Substitutions in a minibinder against 4-hydroxybenzoyl-CoA thioesterase

The target is 4-hydroxybenzoyl-CoA thioesterase from Pseudomonadota.

Target sequence: MAIEIDLAPAFHDCDPMQVVWHGHYFKYFEIARCALLQRHDYDYPQMSESGYLFPVVDARVKYIRPLRFAQPLKVQARITEWENRLKIEYEIRDAGSGEVLTRAHTIQVAVGIASGEMLYVCPPVLWERLGVQPA

Starting binder sequence: DDDFDDDISDLLAIDDDDEVERELMRRLRRKTRRLRRRLGSSAAARREINRKAKRYARRHRRYLPEYDR

A model of the two together, with the target as the first chain:
């Protein structure tokens, strides 16, 4: 339950010193997360179709070294918790050197669309799509 | 109640709130897994398990995130 993607920061992500503004990191995490969920056929349209939203409710980022305009990066996303909440861990590495530049995580919870209620046990459809905890 | 009324006093001695959260989530995961094995996968079972998990999370809300819609 992991993916690694290639990307490089765009010019508009950066300040005049060509360093990525700390908020744009979440775009890179989302790109990797969506690729990972698409591999499991459970990206946001499928979540909605199954009757659930999975809002991000918590996140933490460690900005170990700056990211720079056009720097080739490897962005890894890995699902580490799926039973009570959806926790995804991220790592950004320099594609050339392999140096770790960023570590982060996001936490998503399932919310029933019809009920509007947060679930403290994720719906079985999530587990089925991830190929874990078979019923 | 049952497993959901566990004693967490040993955890309260830990300085690191992130470590306490990780342990509480591990316990919650174990408790809900056990209860699912007893009650099964029906819609009624899932509602009961979620009710107990919600109560547990609210009891420990300093450490366990809660999302309000």
């Amino acid at each position: 339950m992991a993916i690694e993607i290639d990307l490089a920061p765009a010019f508009h992500d950066c300040d005049p010193m060509q360093v990525v503004w700390h908020g744009h990191y979440f775009k890179y995490f989302e790109i990797a997360r969506c690729a990972l969920l698409q591999r499991h056929d459970y990206d946001y349209p499928q979540m909605s179709e199954s009757g659930y939203l999975f809002p991000v409710v918590d996140a933490r980022v460690k900005y170990i070294r700056p990211l720079r305009f056009a720097q080739p990066l490897k962005v890894q996303a890995r699902i580490t918790e799926w039973e009570n909440r959806l926790k995804i861990e991220y790592e950004i590495r320099d594609a050339g050197s392999g140096e770790v530049l960023t570590r982060a995580h996001t936490i998503q919870v399932a919310v029933g669309i019809a009920s509007g209620e947060m679930l403290y046990v994720c719906p079985p459809v999530l587990w089925e799509r991830l190929g874990v905890q078979p019923a | 109640d049952d497993d959901f009324d566990d004693d967490i006093s040993d955890l309260l001695a830990i300085d690191d709130d992130d470590e306490v959260e990780r342990e509480l989530m591990r316990r919650l995961r174990r408790k809900t897994r056990r209860l699912r094995r007893r009650l099964g996968s029906s819609a009624a079972a899932r509602r009961e398990i979620n009710r107990k998990a919600k109560r547990y999370a609210r009891r420990h809300r300093r450490y366990l995130p809660e999302y309000d819609r």

All structures and changes in binding described here are computed predictions, and none has been confirmed by measurement.

1. Q: Binder N50 rests against target L119 and Y120 and hydrogen-bonds to the Y120 backbone; binder P65 has no lasting contact. Does N50M/P65Y give better predicted affinity than the starting design, our baseline? A: No, poorer predicted affinity, so the baseline stays. M50 touches target L119 and V121, and binder Y65 reaches target V57, which binder Y67 leaves. Methionine cannot replace the amide's hydrogen bond, a plausible cost, though either substitution could be responsible.

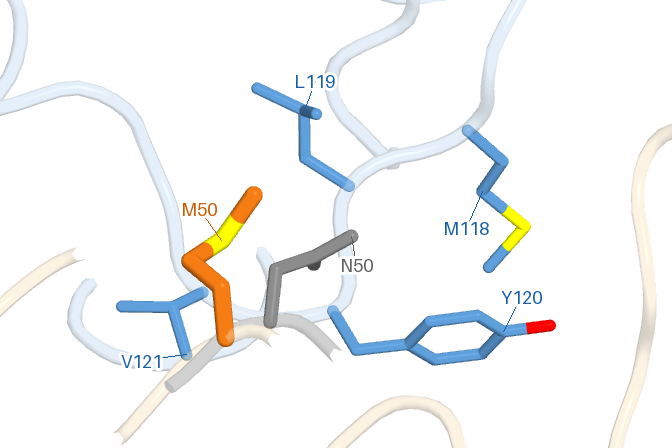
N50M beside target M118, L119, Y120 and V121, with the old side chain gray, the new one orange and target residues blue. The close-ups each come from a single predicted structure, whose polar contacts are dashed; the description keeps to bonds found in a majority of the models.

2. Q: Binder R46 leans on target P124, while binder D68 has no regular partner. Predict the consequence of R46H/D68M for target engagement. A: Probably stronger engagement, and this variant becomes the baseline. H46 keeps the P124 contact and hydrogen-bonds to the target backbone at V121 and C122. Binder M68 lies against target Y120 and bonds to it through its own backbone. A compact polar ring seems suited to exposed backbone, and methionine to an aromatic surface, but their contributions cannot be separated.

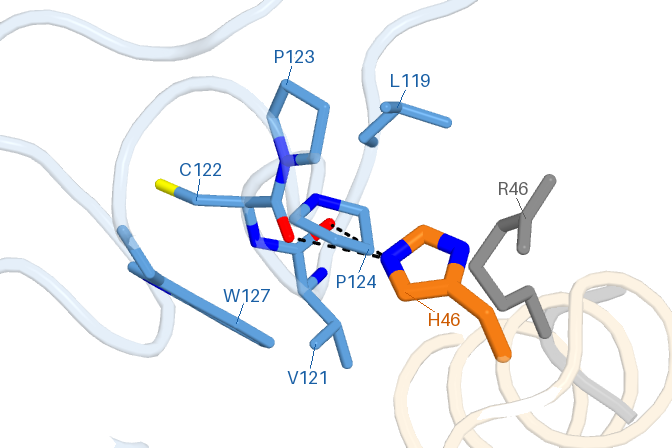
R46H beside target V121, C122, P123 and P124.

3. Q: Binder H46 holds the target backbone at V121 and C122, and binder M68 engages target Y120. If the baseline acquires H46Q/M68N, which direction would predicted binding move? A: Downward, most likely, so the variant is dropped. Q46 retains only target P124, and N68 loses its hold on target Y120. Glutamine can form hydrogen bonds, so their absence suggests that shape matters here as well as polarity.

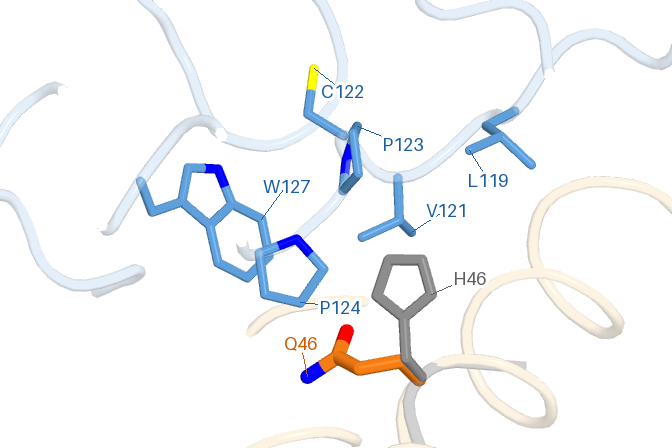
H46Q beside target V121, C122, P123 and P124.

4. Q: Binder R29 forms a salt bridge with target E81 and touches E83; binder I49 only grazes target V121. Claim: the R29S/I49L variant and the baseline are predicted to bind about equally. True or false? A: False; the variant is predicted to bind better and becomes the baseline. S29 still touches target E83 but has no salt bridge, while L49 settles against target V121. Leucine branches farther from the backbone than isoleucine and may fit this nonpolar spot better, though it is not tested alone.

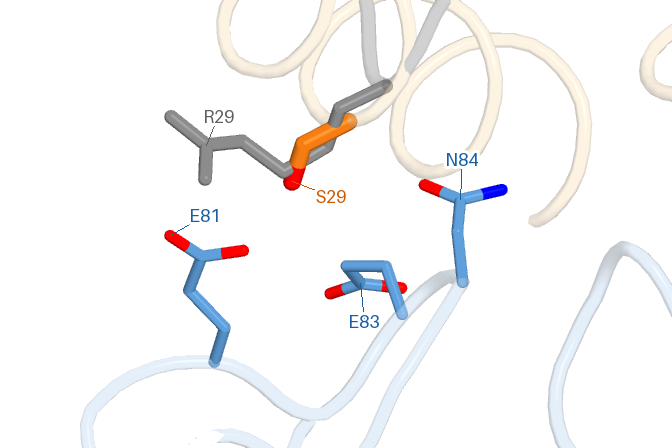
R29S beside target E81, E83 and N84.

5. Q: Binder D18 has no lasting contact here, S29 touches target E83, and binder S41 brushes target P124. True or false: D18E/S29R/S41N is predicted to bind less tightly than the baseline. A: False; it is predicted to bind more tightly, and all three substitutions are kept. The restored R29 lies along target E81 and E83, salt-bridges to E83 and hydrogen-bonds to the T80 backbone. Binder N41 meets target P134, while binder E18 finds no partner. Arginine plausibly suits this acidic patch, but variants removing and restoring it both improve, so its own contribution is uncertain.

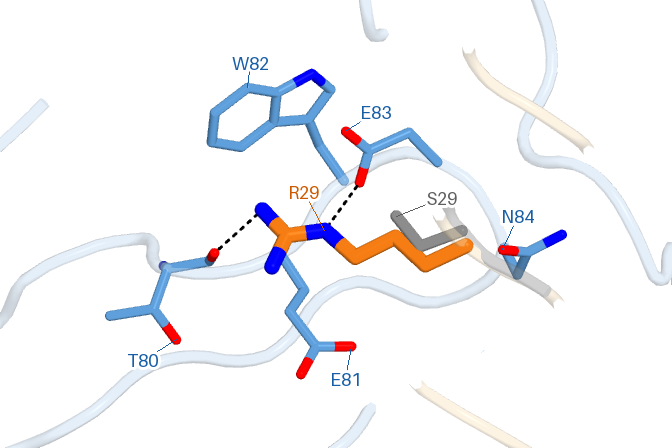
S29R beside target T80, E81 and E83.

6. Q: Binder M25 touches target R85; binder R36 contacts target W127, P134 and the V132 backbone; binder N50 bonds to the target backbone at Y120 and V121. Does M25D/R36Y/N50E give better predicted affinity than the baseline? A: No, poorer predicted affinity, and the baseline stands. D25 adds a salt bridge to target R85, and E50 preserves the backbone bonds. Y36 lies against target W127, Q133 and P134 but lacks the V132 bond. That loss, or the cost of partly burying new charges, may outweigh the gains.

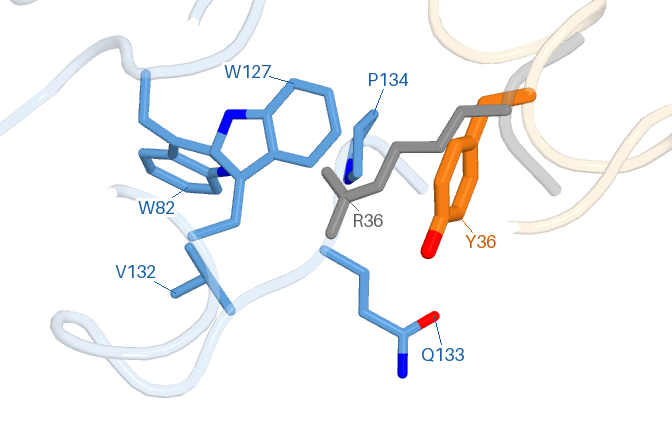
R36Y beside target W127, V132, Q133 and P134.

7. Q: Binder loop residues D3 and I14, and V20 in helix 2, make no sustained contact with the target. Predict the consequence of D3E/I14L/V20I for engagement. A: Probably no change in engagement, and the baseline stays. The new side chains also find no partners, so these conservative swaps presumably have little to act on.

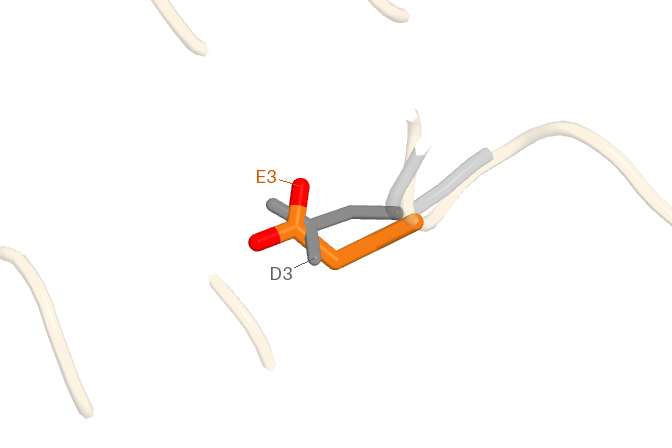
D3E, with no target residue near enough to draw.

8. Q: Neither binder D3 nor A43, in helix 3, consistently touches the target. If the baseline acquires D3E/A43P, which direction would predicted binding move? A: Probably nowhere; it stays flat, and the variant is not kept. Neither new residue engages the target. Proline often disrupts helices, but it may be tolerated this close to the start of one.

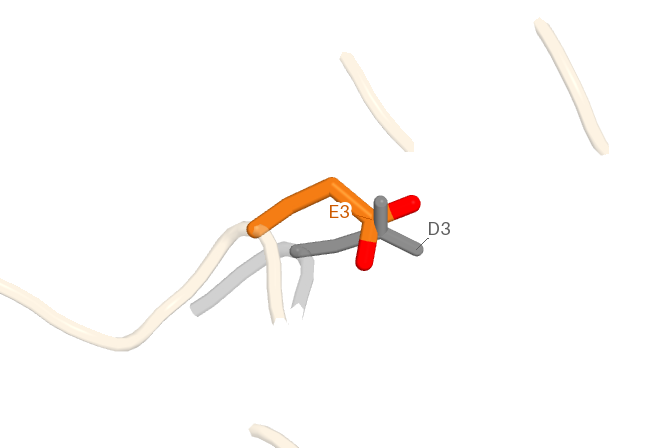
D3E, with no target residue in drawing range.

9. Q: Binder R36 contacts target W127, V132 and P134, and binder A53 sits against target Y120. Binder Y67 nestles against target V57, I107 and V109 and hydrogen-bonds to R85. Claim: R36F/A53Q/Y67R and the baseline are predicted to bind about equally. True or false? A: False; predicted binding is far worse, and the variant is discarded. It cannot be placed reliably on the target, so contacts offer no explanation. Putting a charge on the nonpolar patch under binder position 67 is one possible cause.

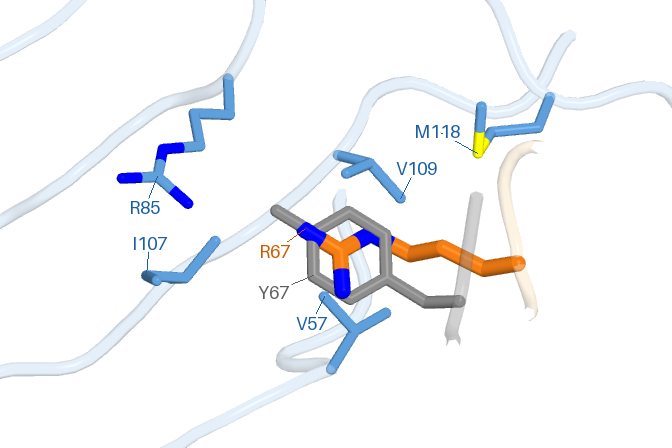
Y67R with target V57, R85, I107 and V109.

10. Q: Binder R30 has no regular partner, H46 fits against target L119 and V121 through P124, and binder M68 engages target Y120. True or false: R30E/H46R/M68D is predicted to bind less tightly than the baseline. A: True, far less tightly by prediction, so the baseline holds. R46 keeps only target P124, and neither E30 nor D68 engages the target. This undoes both substitutions of variant 2, and losing their hydrogen bonds and packing is the likely cause.

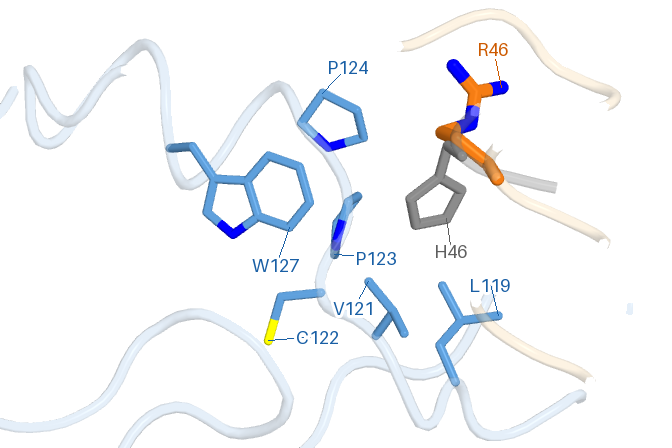
H46R beside target L119, V121, C122 and P124.

11. Q: Binder R33 salt-bridges to target E83, binder A53 touches target Y120, and binder Y67 spans target V57, I107, V109 and R85. Does R33T/A53E/Y67F give better predicted affinity than the baseline? A: No, much poorer predicted affinity, and nothing is carried forward. The modelled complex is too uncertain for its contacts to be read. Chemistry suggests several possible costs: threonine cannot form the salt bridge, glutamate brings bulk and charge to an aromatic contact, and phenylalanine lacks a hydroxyl for target R85.

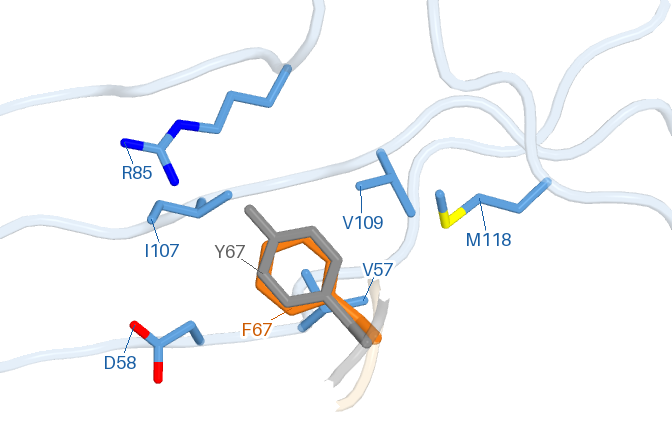
Y67F with target V57, R85, I107 and V109.

12. Q: Binder R37 lies along target P134 and A135, while binder A53 and M68 both meet target Y120. Predict the consequence of R37M/A53Y/M68Y for engagement. A: Probably much weaker engagement, so the baseline remains. M37 keeps target P134 but loses A135. Both new tyrosines touch target Y120, with Y53 also reaching target V121 and Y68 target M118. These contacts do not readily explain so large a drop, although two bulky rings around Y120 may crowd the fit.

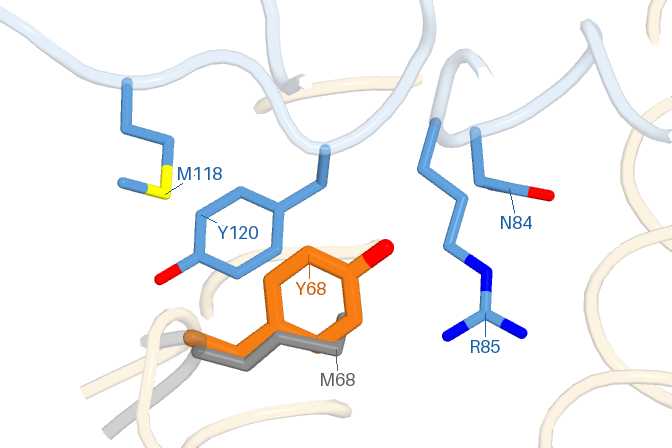
M68Y beside target N84, R85, M118 and Y120.

13. Q: Binder L49 rests on target V121, binder Y67 bonds to target R85 beside the nonpolar patch, and binder M68 engages target Y120. If the baseline acquires L49K/Y67F/M68L, which direction would predicted binding move? A: Sharply downward, most likely, and the variant is dropped. K49 only skims target V121 and W127. F67 still covers target V57, I107 and V109 but loses the R85 bond, while L68 preserves methionine's contacts. Suspicion therefore falls on the charged lysine and the missing hydroxyl.

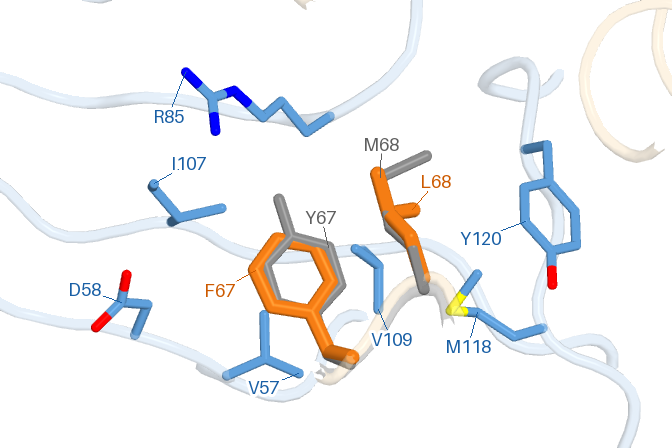
Y67F/M68L beside target V57, R85, I107, V109 and Y120.

14. Q: Binder E23 in helix 2 and R58 in helix 3 have no persistent target partners. Claim: E23R/R58Q and the baseline are predicted to bind about equally. True or false? A: True, about equally in the prediction, and the baseline is retained. Neither R23 nor Q58 picks up a contact, which probably explains why the altered charges matter so little.

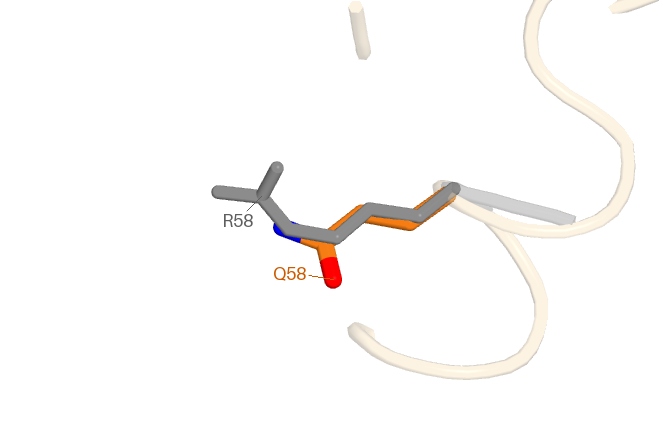
R58Q, with no target residue close enough to show.

15. Q: Binder S42, in a loop, and R58 both lack a stable contact with the target. True or false: S42G/R58Q is predicted to bind less tightly than the baseline. A: False; predicted binding is roughly equal, and the baseline stays. G42 and Q58 remain unengaged, and the loop appears to tolerate glycine's flexibility.

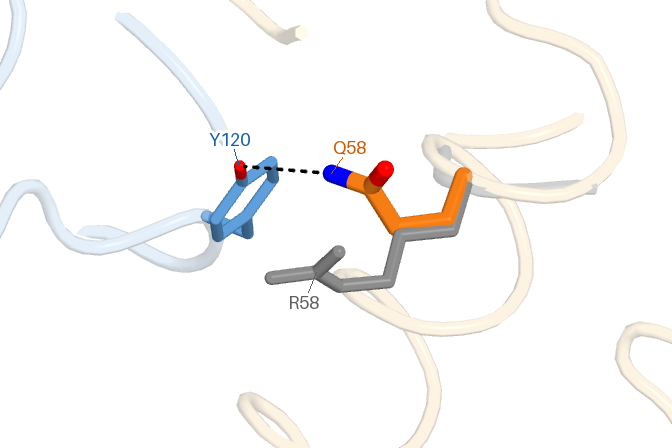
R58Q with target Y120.

16. Q: Binder H46 bonds to the target backbone at V121 and C122, binder E48 has no regular partner, and binder L49 rests on target V121. Does H46Q/E48I/L49I give better predicted affinity than the baseline? A: No, far poorer predicted affinity, so it is not adopted. Q46 again keeps only target P124, I48 finds no partner, and I49 scarcely reaches target V121. Loosening two neighbouring holds on the same target segment is the likely reason.

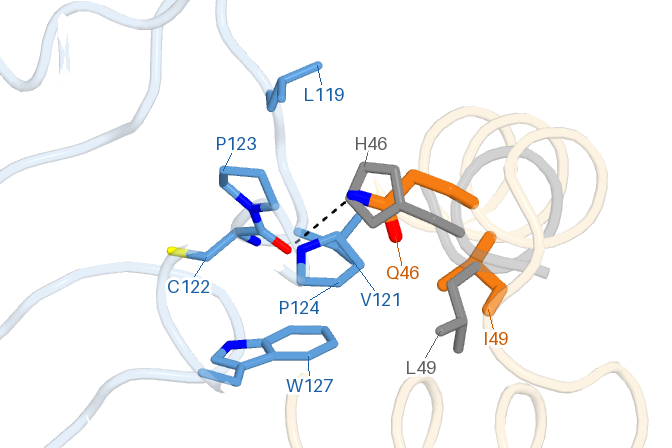
H46Q/L49I beside target V121, C122, P123 and P124.

17. Q: Binder M25, L49 and K54 lie against target R85, V121 and Y120, respectively. Predict the consequence of M25Y/L49F/K54M for engagement. A: Probably much weaker engagement, and the baseline stands. No dependable bound arrangement emerges, so the new contacts are unknown. The aromatic rings may be too bulky for these sites, but no single substitution can be blamed.

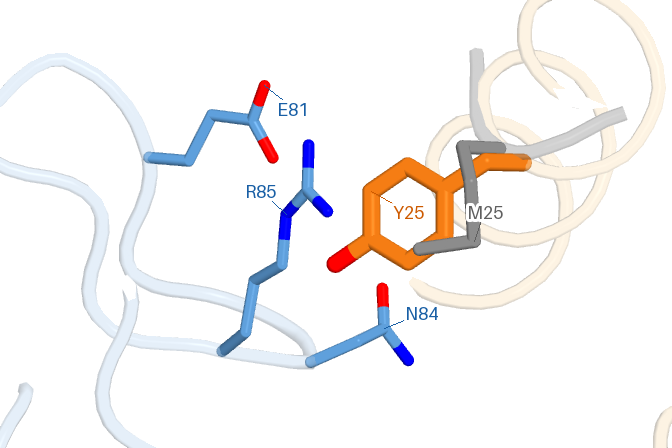
M25Y with target E81, N84 and R85.

The best design overall is variant 5, which is predicted to bind far better than the start. It carries D18E/S41N/R46H/I49L/D68M, with position 29 back at its original arginine.

Final binder sequence: DDDFDDDISDLLAIDDDEEVERELMRRLRRKTRRLRRRLGNSAAAHRELNRKAKRYARRHRRYLPEYMR

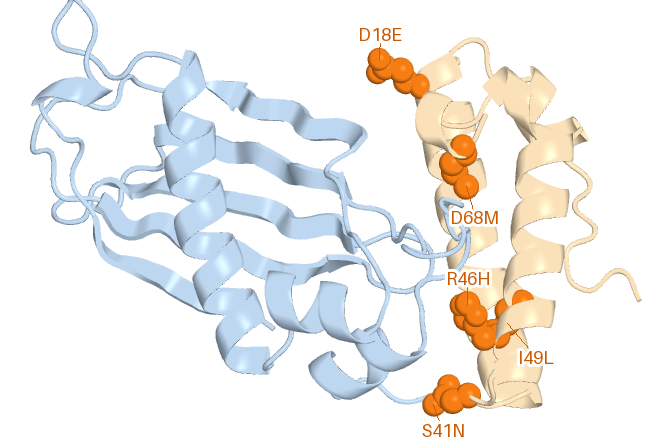
The whole final complex, with the target pale blue, the binder pale orange and side chains that differ from the start as orange spheres.

The predictions favor a binder that grips the target loop from L119 to P124 through both close packing and hydrogen bonds to its backbone. On binder helix 3, that means histidine at 46 and asparagine at 50 for the bonds, leucine at 49 against target V121, and a small alanine at 53, which joins binder K54 and A57 against target Y120. In the binder's tail, they favor methionine at 68, also on target Y120, and tyrosine at 67, whose ring covers target V57, I107 and V109 while it hydrogen-bonds to R85.

Binder helix 2 supplies most of the remaining modelled interface. Its R29 and R33 offer positive charge to target E83, its M25 lies against target R85, and its L28 and T32 meet target N84. Binder R36, R37 and the loop residue N41 gather around target P134.

The predictions disfavor variants with arginine or glutamine at binder position 46, lysine, phenylalanine or isoleucine at 49, larger residues at 53, aromatics at 36, or the replacements tried for M25, N50, Y67 and M68. These substitutions all come in combinations, so each warning is an inference. Variants that change only positions without target contacts leave predicted binding about level, and extra contacts alone do not ensure a predicted gain.